Side-chain swaps in a nanobody directed at a Streptomyces sigma-70 region 2 domain

The target is a Streptomyces protein containing an RNA polymerase sigma-70 region 2 domain, and the sequence used may cover only one domain of it. The site is a largely helical surface where nonpolar side chains lie alongside charged ones.

Target sequence: MELSLRPRIRAGDPQAFACLFEDHAHAVYGHAVQLTEDRSTAEDVVSLTFLEAWRLRELLPDAEVSDDAGDGLRAWLFGIATNVLRNTRRSARRHRAALGVAL

Starting nanobody: QVQLVESGGGLVQAGGSLRLSCAASGRTENIFLYGWFRQAPGKEREFVAVVFVSSGGTDYAHSVKGRFTISRDNAKNTVYLQMNSLKPEDTAVYYCAVFVFRSAGKLHLYWGQGTQVTVSS

Here is the predicted structure of the unmutated complex.
């Protein structure tokens, strides 16, 4: 019996996760580059996004019949990426501010 | 063509520790992540631990969190699994895995041959 991609991702199937990455990593990267204009930061955002997707895999939403735009997985990943990007920018600012205050 | 060689498995009493190693050789450029998986007799292979190369971030299965630690030596393309407070339930063949970027954005998954860990009561 064939399992759909989502249950296999939730179960931690590494091949299913590779498919998730291959299908969506390019779009996540493009999103990050548009917002940061720093390719090194965008690569870190992609890596952190897929790390968080791995951590959150058991919370992956079920597909719905009316799953418009054809890819609720991409929307889920973009939500994660947006939070990662915001937190990355705040951490960098806090780190520089903390070092500046110390000296 | 990536070859993975696991070592460090063996027989240990409950409460003991083991450190597994996995050395990657061959075309090891562009490794995306290292992982450890395990398979007990009659069970499906299950996730144990992962480390992402670019971010250095890690994740663990709930059953091993706090007891196992994944780490890597960047210079040697080697990943480790430090296993503490071992339980009979940890008895399994432990497999090293890597995801490697290939052309056109494809990931290839490579597996080692596995190393047996047996935890006696």
């Amino acid at each position: 019996m064939e399992l759909s991609l989502r249950p296999r991702i939730r179960a931690g199937d590494p091949q299913a996760f590779a498919c998730l990455f291959e299908d969506h990593a390019h779009a996540v990267y493009g999103h990050a580059v548009q917002l940061t204009e720093d390719r090194s930061t965008a690569e870190d955002v992609v890596s952190l996004t897929f790390l968080e997707a791995w951590r959150l895999r058991e919370l992956l939403p079920d597909a719905e019949v009316s799953d418009d735009a054809g890819d609720g997985l991409r929307a889920w990943l973009f939500g994660i990426a947006t939070n990662v990007l915001r937190n990355t920018r705040r951490s960098a600012r806090r780190h520089r501010a903390a070092l500046g205050v110390a000296l | 063509q990536v070859q993975l060689v696991e070592s460090g498995g063996g027989l240990v009493q409950a409460g003991g520790s083991l450190r597994l190693s996995c050395a990657a050789s061959g075309r090891t450029e562009n490794i995306f992540l290292y992982g450890w998986f395990r398979q007990a007799p009659g069970k499906e292979r299950e996730f144990v631990a992962v480390v992402f190369v670019s971010s250095g971030g890690t994740d663990y299965a709930h059953s091993v969190k706090g007891r196992f630690t994944i780490s890597r030596d960047n210079a040697k393309n080697t990943v480790y699994l430090q296993m503490n407070s071992l339980k009979p339930e940890d008895t399994a063949v432990y497999y090293c895995a890597v995801f490697v970027f290939r052309s056109a954005g494809k990931l290839h998954l490579y597996w080692g041959q596995g190393t047996q860990v047996t935890v006696s009561s």

Residues are numbered sequentially along each chain, without an antibody numbering scheme. At the start, the binder's CDR2 loop lies around target Leu51 and Trp54, while CDR3 covers target Pro14, Ala18, Phe21 and Glu22. All structures are models, and every statement about binding is a prediction drawn from the modeled interface, with nothing measured. Each variant is made from the best design so far, the incumbent, and compared with it.

1. The first variant has threonine in place of Val50, a CDR2 residue that rests against target Trp54. It ranks far lower than the starting design. No reliable binding geometry emerges, so its contacts cannot be read. Threonine is close to valine in shape, which suggests that the cost lies in putting a hydroxyl where a methyl group meets the target's indole ring.

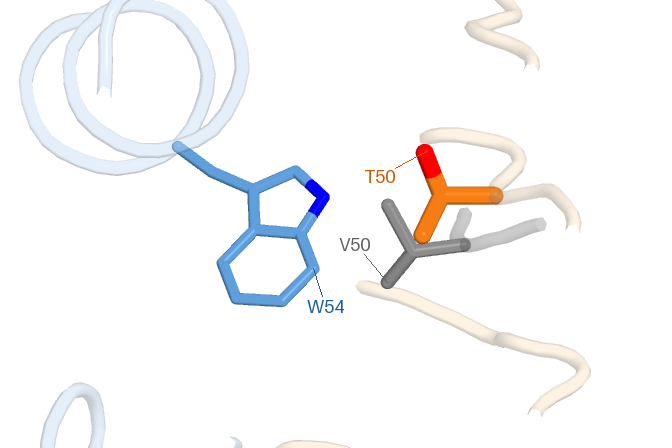
Threonine in place of binder Val50 beside target Trp54, with the old side chain gray, the new one orange and the target residue blue. Each close-up shows one of several predicted models, with close polar atoms joined by dashes; a bond that most other predictions lack is treated as absent in the text.

2. Serine replaces Asp59 of CDR2, which hydrogen-bonds to target Trp54, lies against Trp54 and Arg55, and forms a salt bridge with Arg57. The swap is predicted to impair binding severely. The model cannot place this binder with confidence, plausibly because a short, neutral serine cannot keep the charge pairing with the arginine.

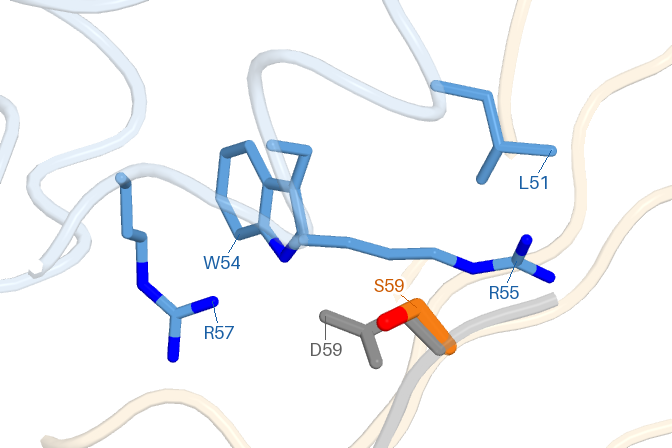
Serine in place of binder Asp59, laid onto the incumbent's pose, with target Leu51, Trp54, Arg55 and Arg57.

3. Two CDR3 swaps come together: aspartate in place of Gly105, which grazes target Glu22, and glutamate in place of Leu109, which sits on target Pro14. The calculation strongly disfavors the pair and yields no dependable complex. Repulsion from Glu22 and the loss of nonpolar cover for Pro14 are both possible causes, and this variant does not separate them.

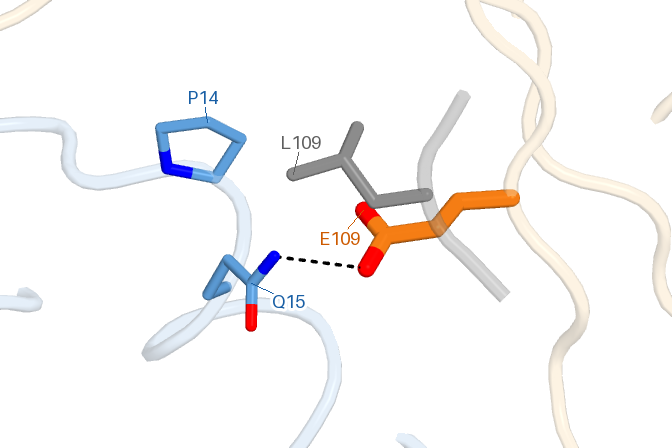
Glutamate in place of binder Leu109, with target Pro14 and Gln15.

4. This variant carries tryptophan in place of Phe52, a CDR2 residue touching target Phe50, Leu51 and Trp54, and tyrosine in place of Leu109, over target Pro14. Affinity is expected to fall sharply. The binder's placement is uncertain. Both new side chains are larger than the old ones and may crowd the interface, though neither can be blamed individually.

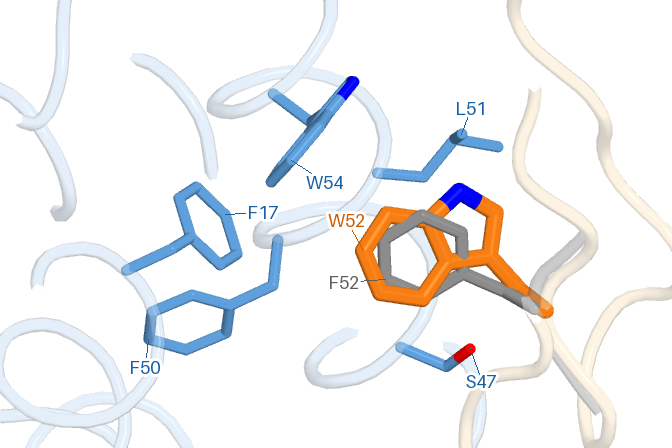
Tryptophan in place of binder Phe52, laid onto the incumbent's pose, with target Phe17, Ser47, Phe50, Leu51 and Trp54.

5. Threonine takes the place of Gly57 in CDR2, which makes only glancing contact with target Leu51. The variant ranks far below the incumbent. There is no trustworthy structure to interpret, but a polar hydroxyl may be a poor neighbor for the target's leucine.

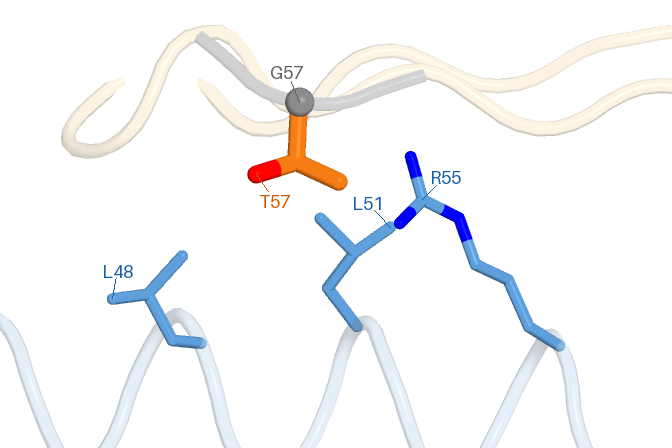
Threonine in place of binder Gly57, laid onto the incumbent's pose, with target Leu48, Leu51 and Arg55.

6. Aspartate in place of Leu109, the CDR3 contact with target Pro14, is the only swap here. It is predicted to be very harmful, and no well-defined complex results. Proline presents a hydrocarbon ring and no hydrogen-bond donor, so a carboxylate beside it would probably shed water without compensation. All the swaps at this position are consistent with a preference for leucine, although only this one is tested alone.

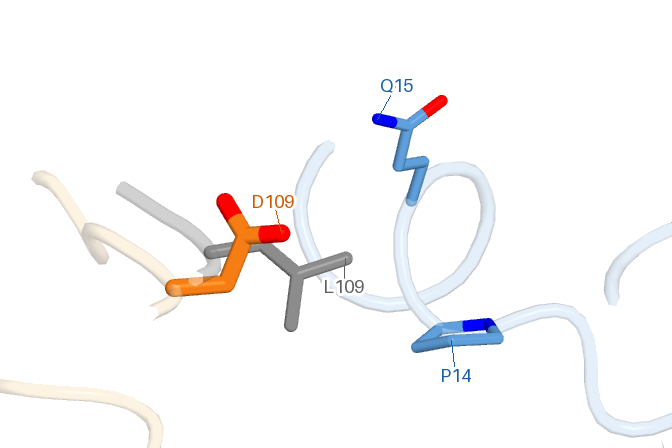
Aspartate in place of binder Leu109, with target Pro14 and Gln15.

7. Arginine replaces Lys106, a CDR3 residue lying against target Glu22. The ranking is essentially unchanged, and the starting design remains the incumbent. The arginine only brushes Glu22. Elsewhere, binder Ser54 gains a hydrogen bond to target Asp44, and binder Phe52 loses contact with target Trp54. These changes may offset each other, and the positive charge is conserved.

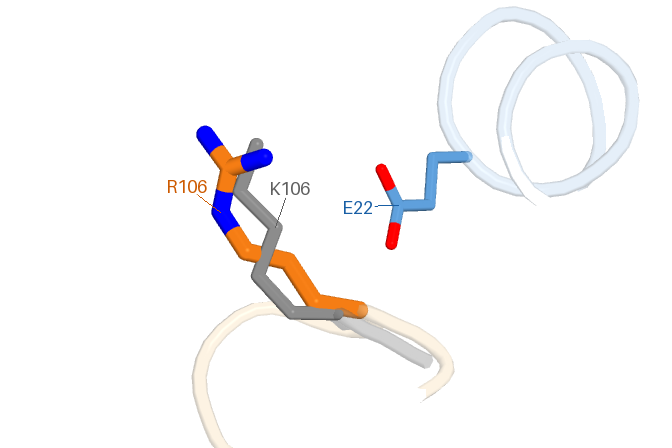
Arginine in place of binder Lys106, with target Glu22.

8. Methionine in place of Leu33, a CDR1 residue with no consistent target contact, accompanies isoleucine in place of Gly57, at the edge of target Leu51. Together they are predicted to improve binding, and the variant becomes the incumbent. Met33 reaches target Phe50, and Ile57 settles against Leu51. Binder Phe99 also gains contact with Phe50, while binder Phe101 moves from target Phe21 to Glu43 and Val46. Target Arg55 loses its backbone hydrogen bond with binder Thr58 and its packing with binder Asp59. Added nonpolar contact probably outweighs these losses, but the credit cannot be divided between the swaps. Because isoleucine and threonine are both branched at the beta carbon, the result in variant 5 more likely reflects polarity than a need for glycine.

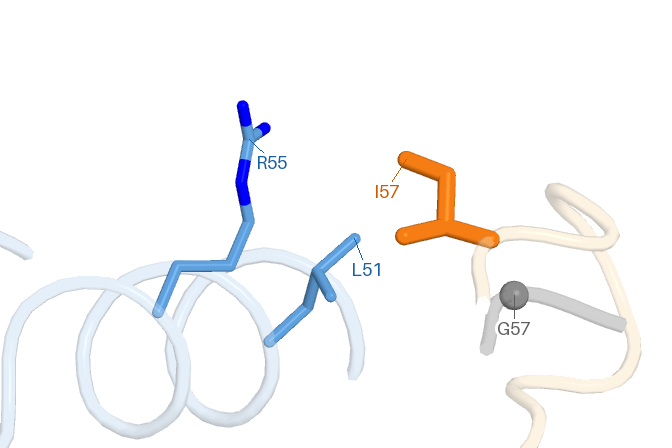
Isoleucine in place of binder Gly57, with target Leu51 and Arg55.

9. Histidine stands in for Phe101 of CDR3, which now touches target Glu43 and Val46. The swap is expected to reduce affinity greatly. The model finds no convincing arrangement, and the smaller, more polar ring may be unable to supply the hydrophobic surface that phenylalanine offers.

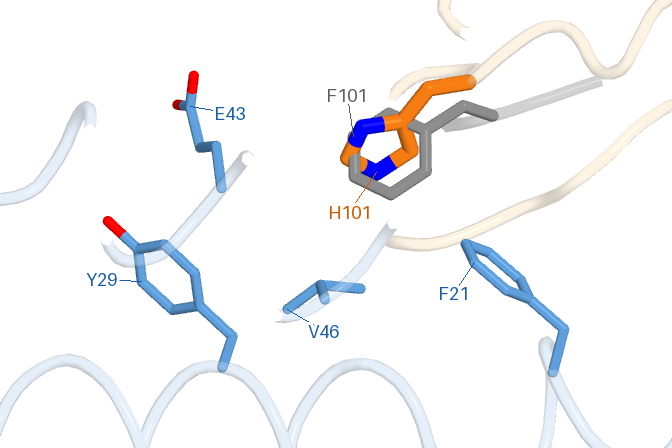
Histidine in place of binder Phe101, with target Phe21, Tyr29, Glu43 and Val46.

10. Leucine is tried in place of Phe99, a CDR3 residue in contact with target Pro14, Ala18 and Phe50. This variant ranks higher and is carried forward. Leu99 only skims target Pro14, Phe17 and Ala18, and the binder shifts on the site. Binder Phe32 gains target Phe17 and Leu51, and binder Met33 moves from target Phe50 to Trp54. Binder Phe52 leaves target Phe50, and binder Phe101 leaves target Glu43. Since the leucine itself touches the target less, the benefit probably comes from letting neighboring residues seat differently.

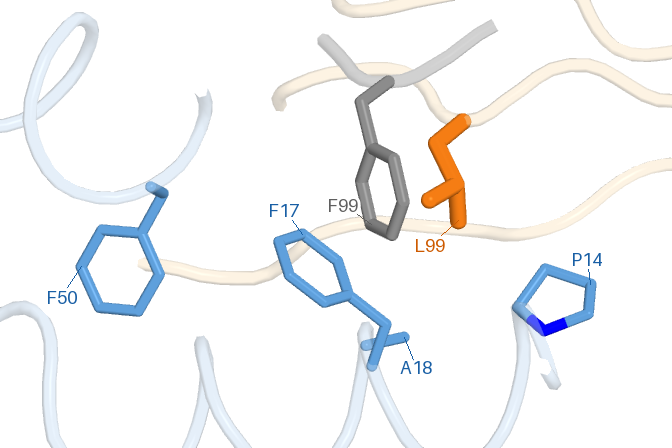
Leucine in place of binder Phe99, with target Pro14, Phe17, Ala18 and Phe50.

11. Alanine replaces Ser54 in CDR2, which has a marginal contact with target Ser47. The swap is predicted to be harmless but brings no gain, so it is not kept. Ala54 has no persistent partner on the target, suggesting that the serine hydroxyl contributes little in this pose.

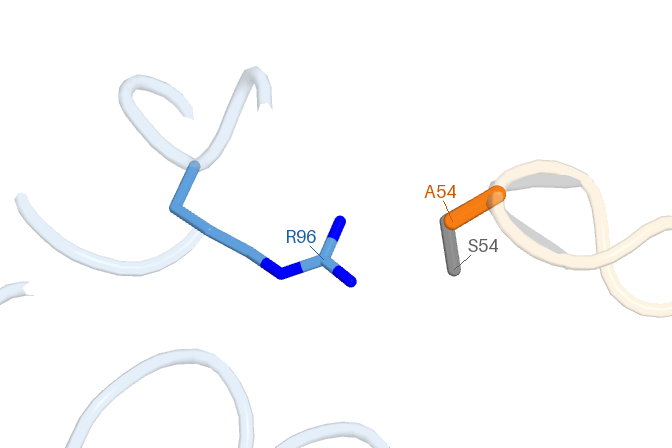
Alanine in place of binder Ser54, with the earlier binder laid onto the new pose and target Arg96 drawn.

12. Tyrosine in place of Phe52 adds a hydroxyl to the CDR2 ring that lies on target Leu51 and Trp54. The variant is heavily disfavored by the calculation, and its binding geometry is unresolved. Taken with the tryptophan in variant 4, this suggests a snug nonpolar space that tolerates little extra size or polarity.

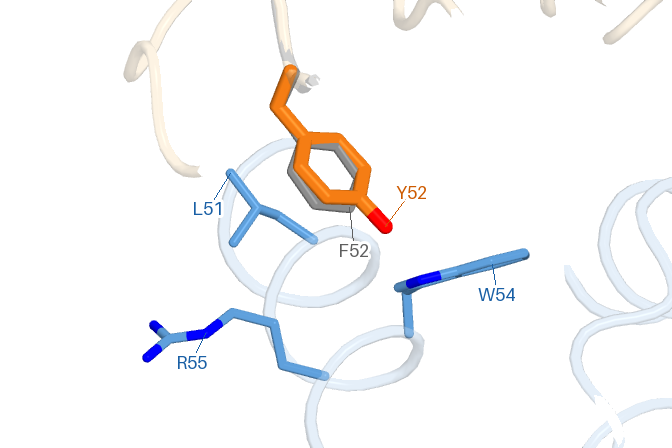
Tyrosine in place of binder Phe52, laid onto the incumbent's pose, with target Leu51, Trp54 and Arg55.

13. Valine takes the place of Leu99, the CDR3 residue lightly touching target Pro14, Phe17 and Ala18. A large loss of affinity is expected. No reliable complex is available to explain it. Smaller is evidently not always better here: phenylalanine may be somewhat bulky, whereas valine may be too short or branch too near the backbone.

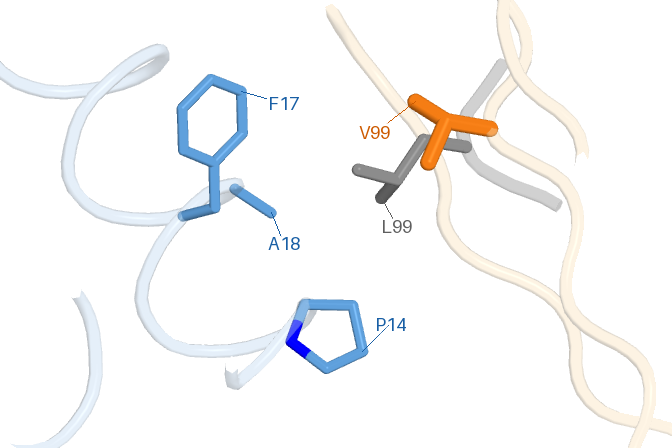
Valine in place of binder Leu99, laid onto the incumbent's pose, with target Pro14, Phe17 and Ala18.

14. Phenylalanine replaces Gly105 of CDR3, which scarcely reaches target Phe21 and Glu22. The swap is expected to enhance affinity and joins the incumbent. The new ring lies against target Ala25, His26 and Tyr29, and the hydrogen bond from binder Asp59 to target Trp54, seen in the starting design, reappears. The gain likely comes from extending the interface over a partly aromatic patch that glycine cannot cover.

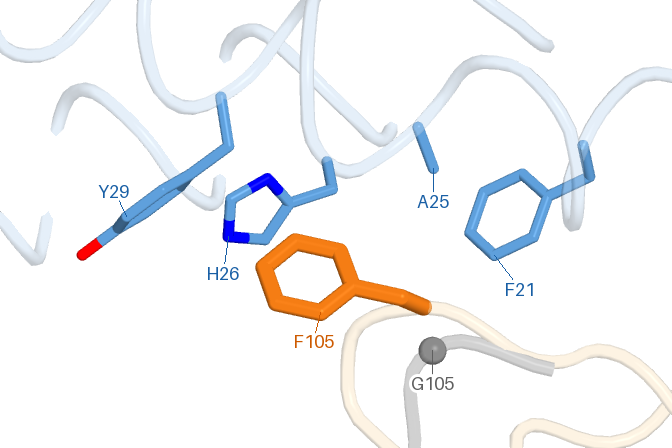
Phenylalanine in place of binder Gly105, with target Phe21, Ala25, His26 and Tyr29.

15. In CDR3, arginine in place of Lys106, next to target Glu22, is combined with aspartate in place of His108, which has no stable target contact. The variant ranks about level with the incumbent, and neither swap is retained. Arg106 grazes target Phe21 and Glu22, and Asp108 makes no lasting contact. Conserving one charge and adding another away from the contact surface probably leaves the interface much as it was.

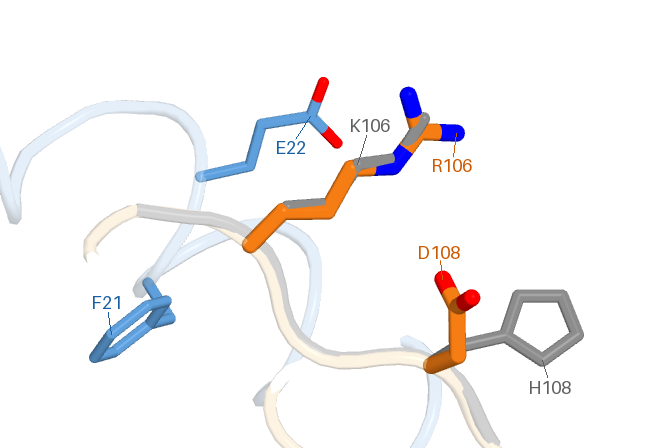
Arginine in place of binder Lys106 and aspartate in place of His108, with target Phe21 and Glu22.

16. Lysine replaces binder Phe105, which covers target Ala25, His26 and Tyr29, and glycine replaces binder Leu107, which covers target Phe17, Ala18 and Phe21. These CDR3 swaps are predicted to impair binding greatly and are set aside. Lys105 keeps only His26, and Gly107 offers just a backbone hydrogen bond to target Glu22. Binder Leu99 closes on Ala18, while binder Lys106 loses Glu22. The loss of nonpolar packing is the likely cause, though each swap's share is unknown.

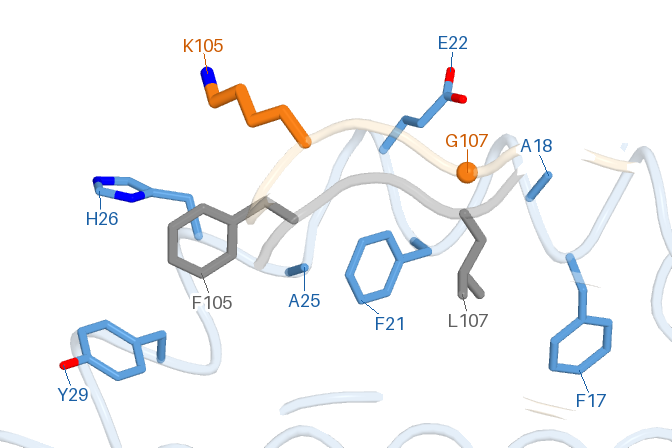
Lysine in place of binder Phe105 and glycine in place of Leu107, with target Phe17, Ala18, Phe21, Glu22, Ala25, His26 and Tyr29.

The best design overall is variant 14, which ranks far higher than the start and has a confidently modeled interface. It carries methionine in place of Leu33, isoleucine in place of Gly57, leucine in place of Phe99 and phenylalanine in place of Gly105.

Final nanobody: QVQLVESGGGLVQAGGSLRLSCAASGRTENIFMYGWFRQAPGKEREFVAVVFVSSGITDYAHSVKGRFTISRDNAKNTVYLQMNSLKPEDTAVYYCAVLVFRSAFKLHLYWGQGTQVTVSS

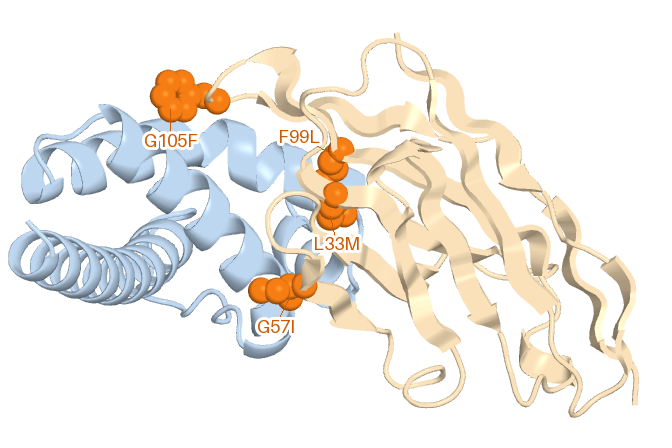
The final complex, with the target pale blue, the binder pale orange and the side chains that differ from the start as orange spheres.

The predictions favor a binder that covers this target with a broad, closely fitted nonpolar surface. Around target Leu51 and Trp54, that means binder Val50 and Phe52, supported by Phe47 and the jointly introduced Met33 and Ile57. Target Phe17 and Phe21 are covered by binder Phe32, Phe101 and Leu107, and target Pro14 by binder Phe37, Leu109 and Trp111. An aromatic ring at binder position 105 is favored for reaching target Ala25, His26 and Tyr29, and position 99 does best with a medium-sized leucine.

Polar residues fit where they have partners, chiefly binder Asp59 with target Arg57 and Trp54. Binder His62 also hydrogen-bonds to target Glu58, and either lysine or arginine serves at position 106 near target Glu22. The predictions argue against hydroxyl groups at binder positions 50, 52 and 57, histidine at 101, an acid at 109, valine at 99, removal of the charge at 59, and stripping the nonpolar side chains from 105 and 107 together.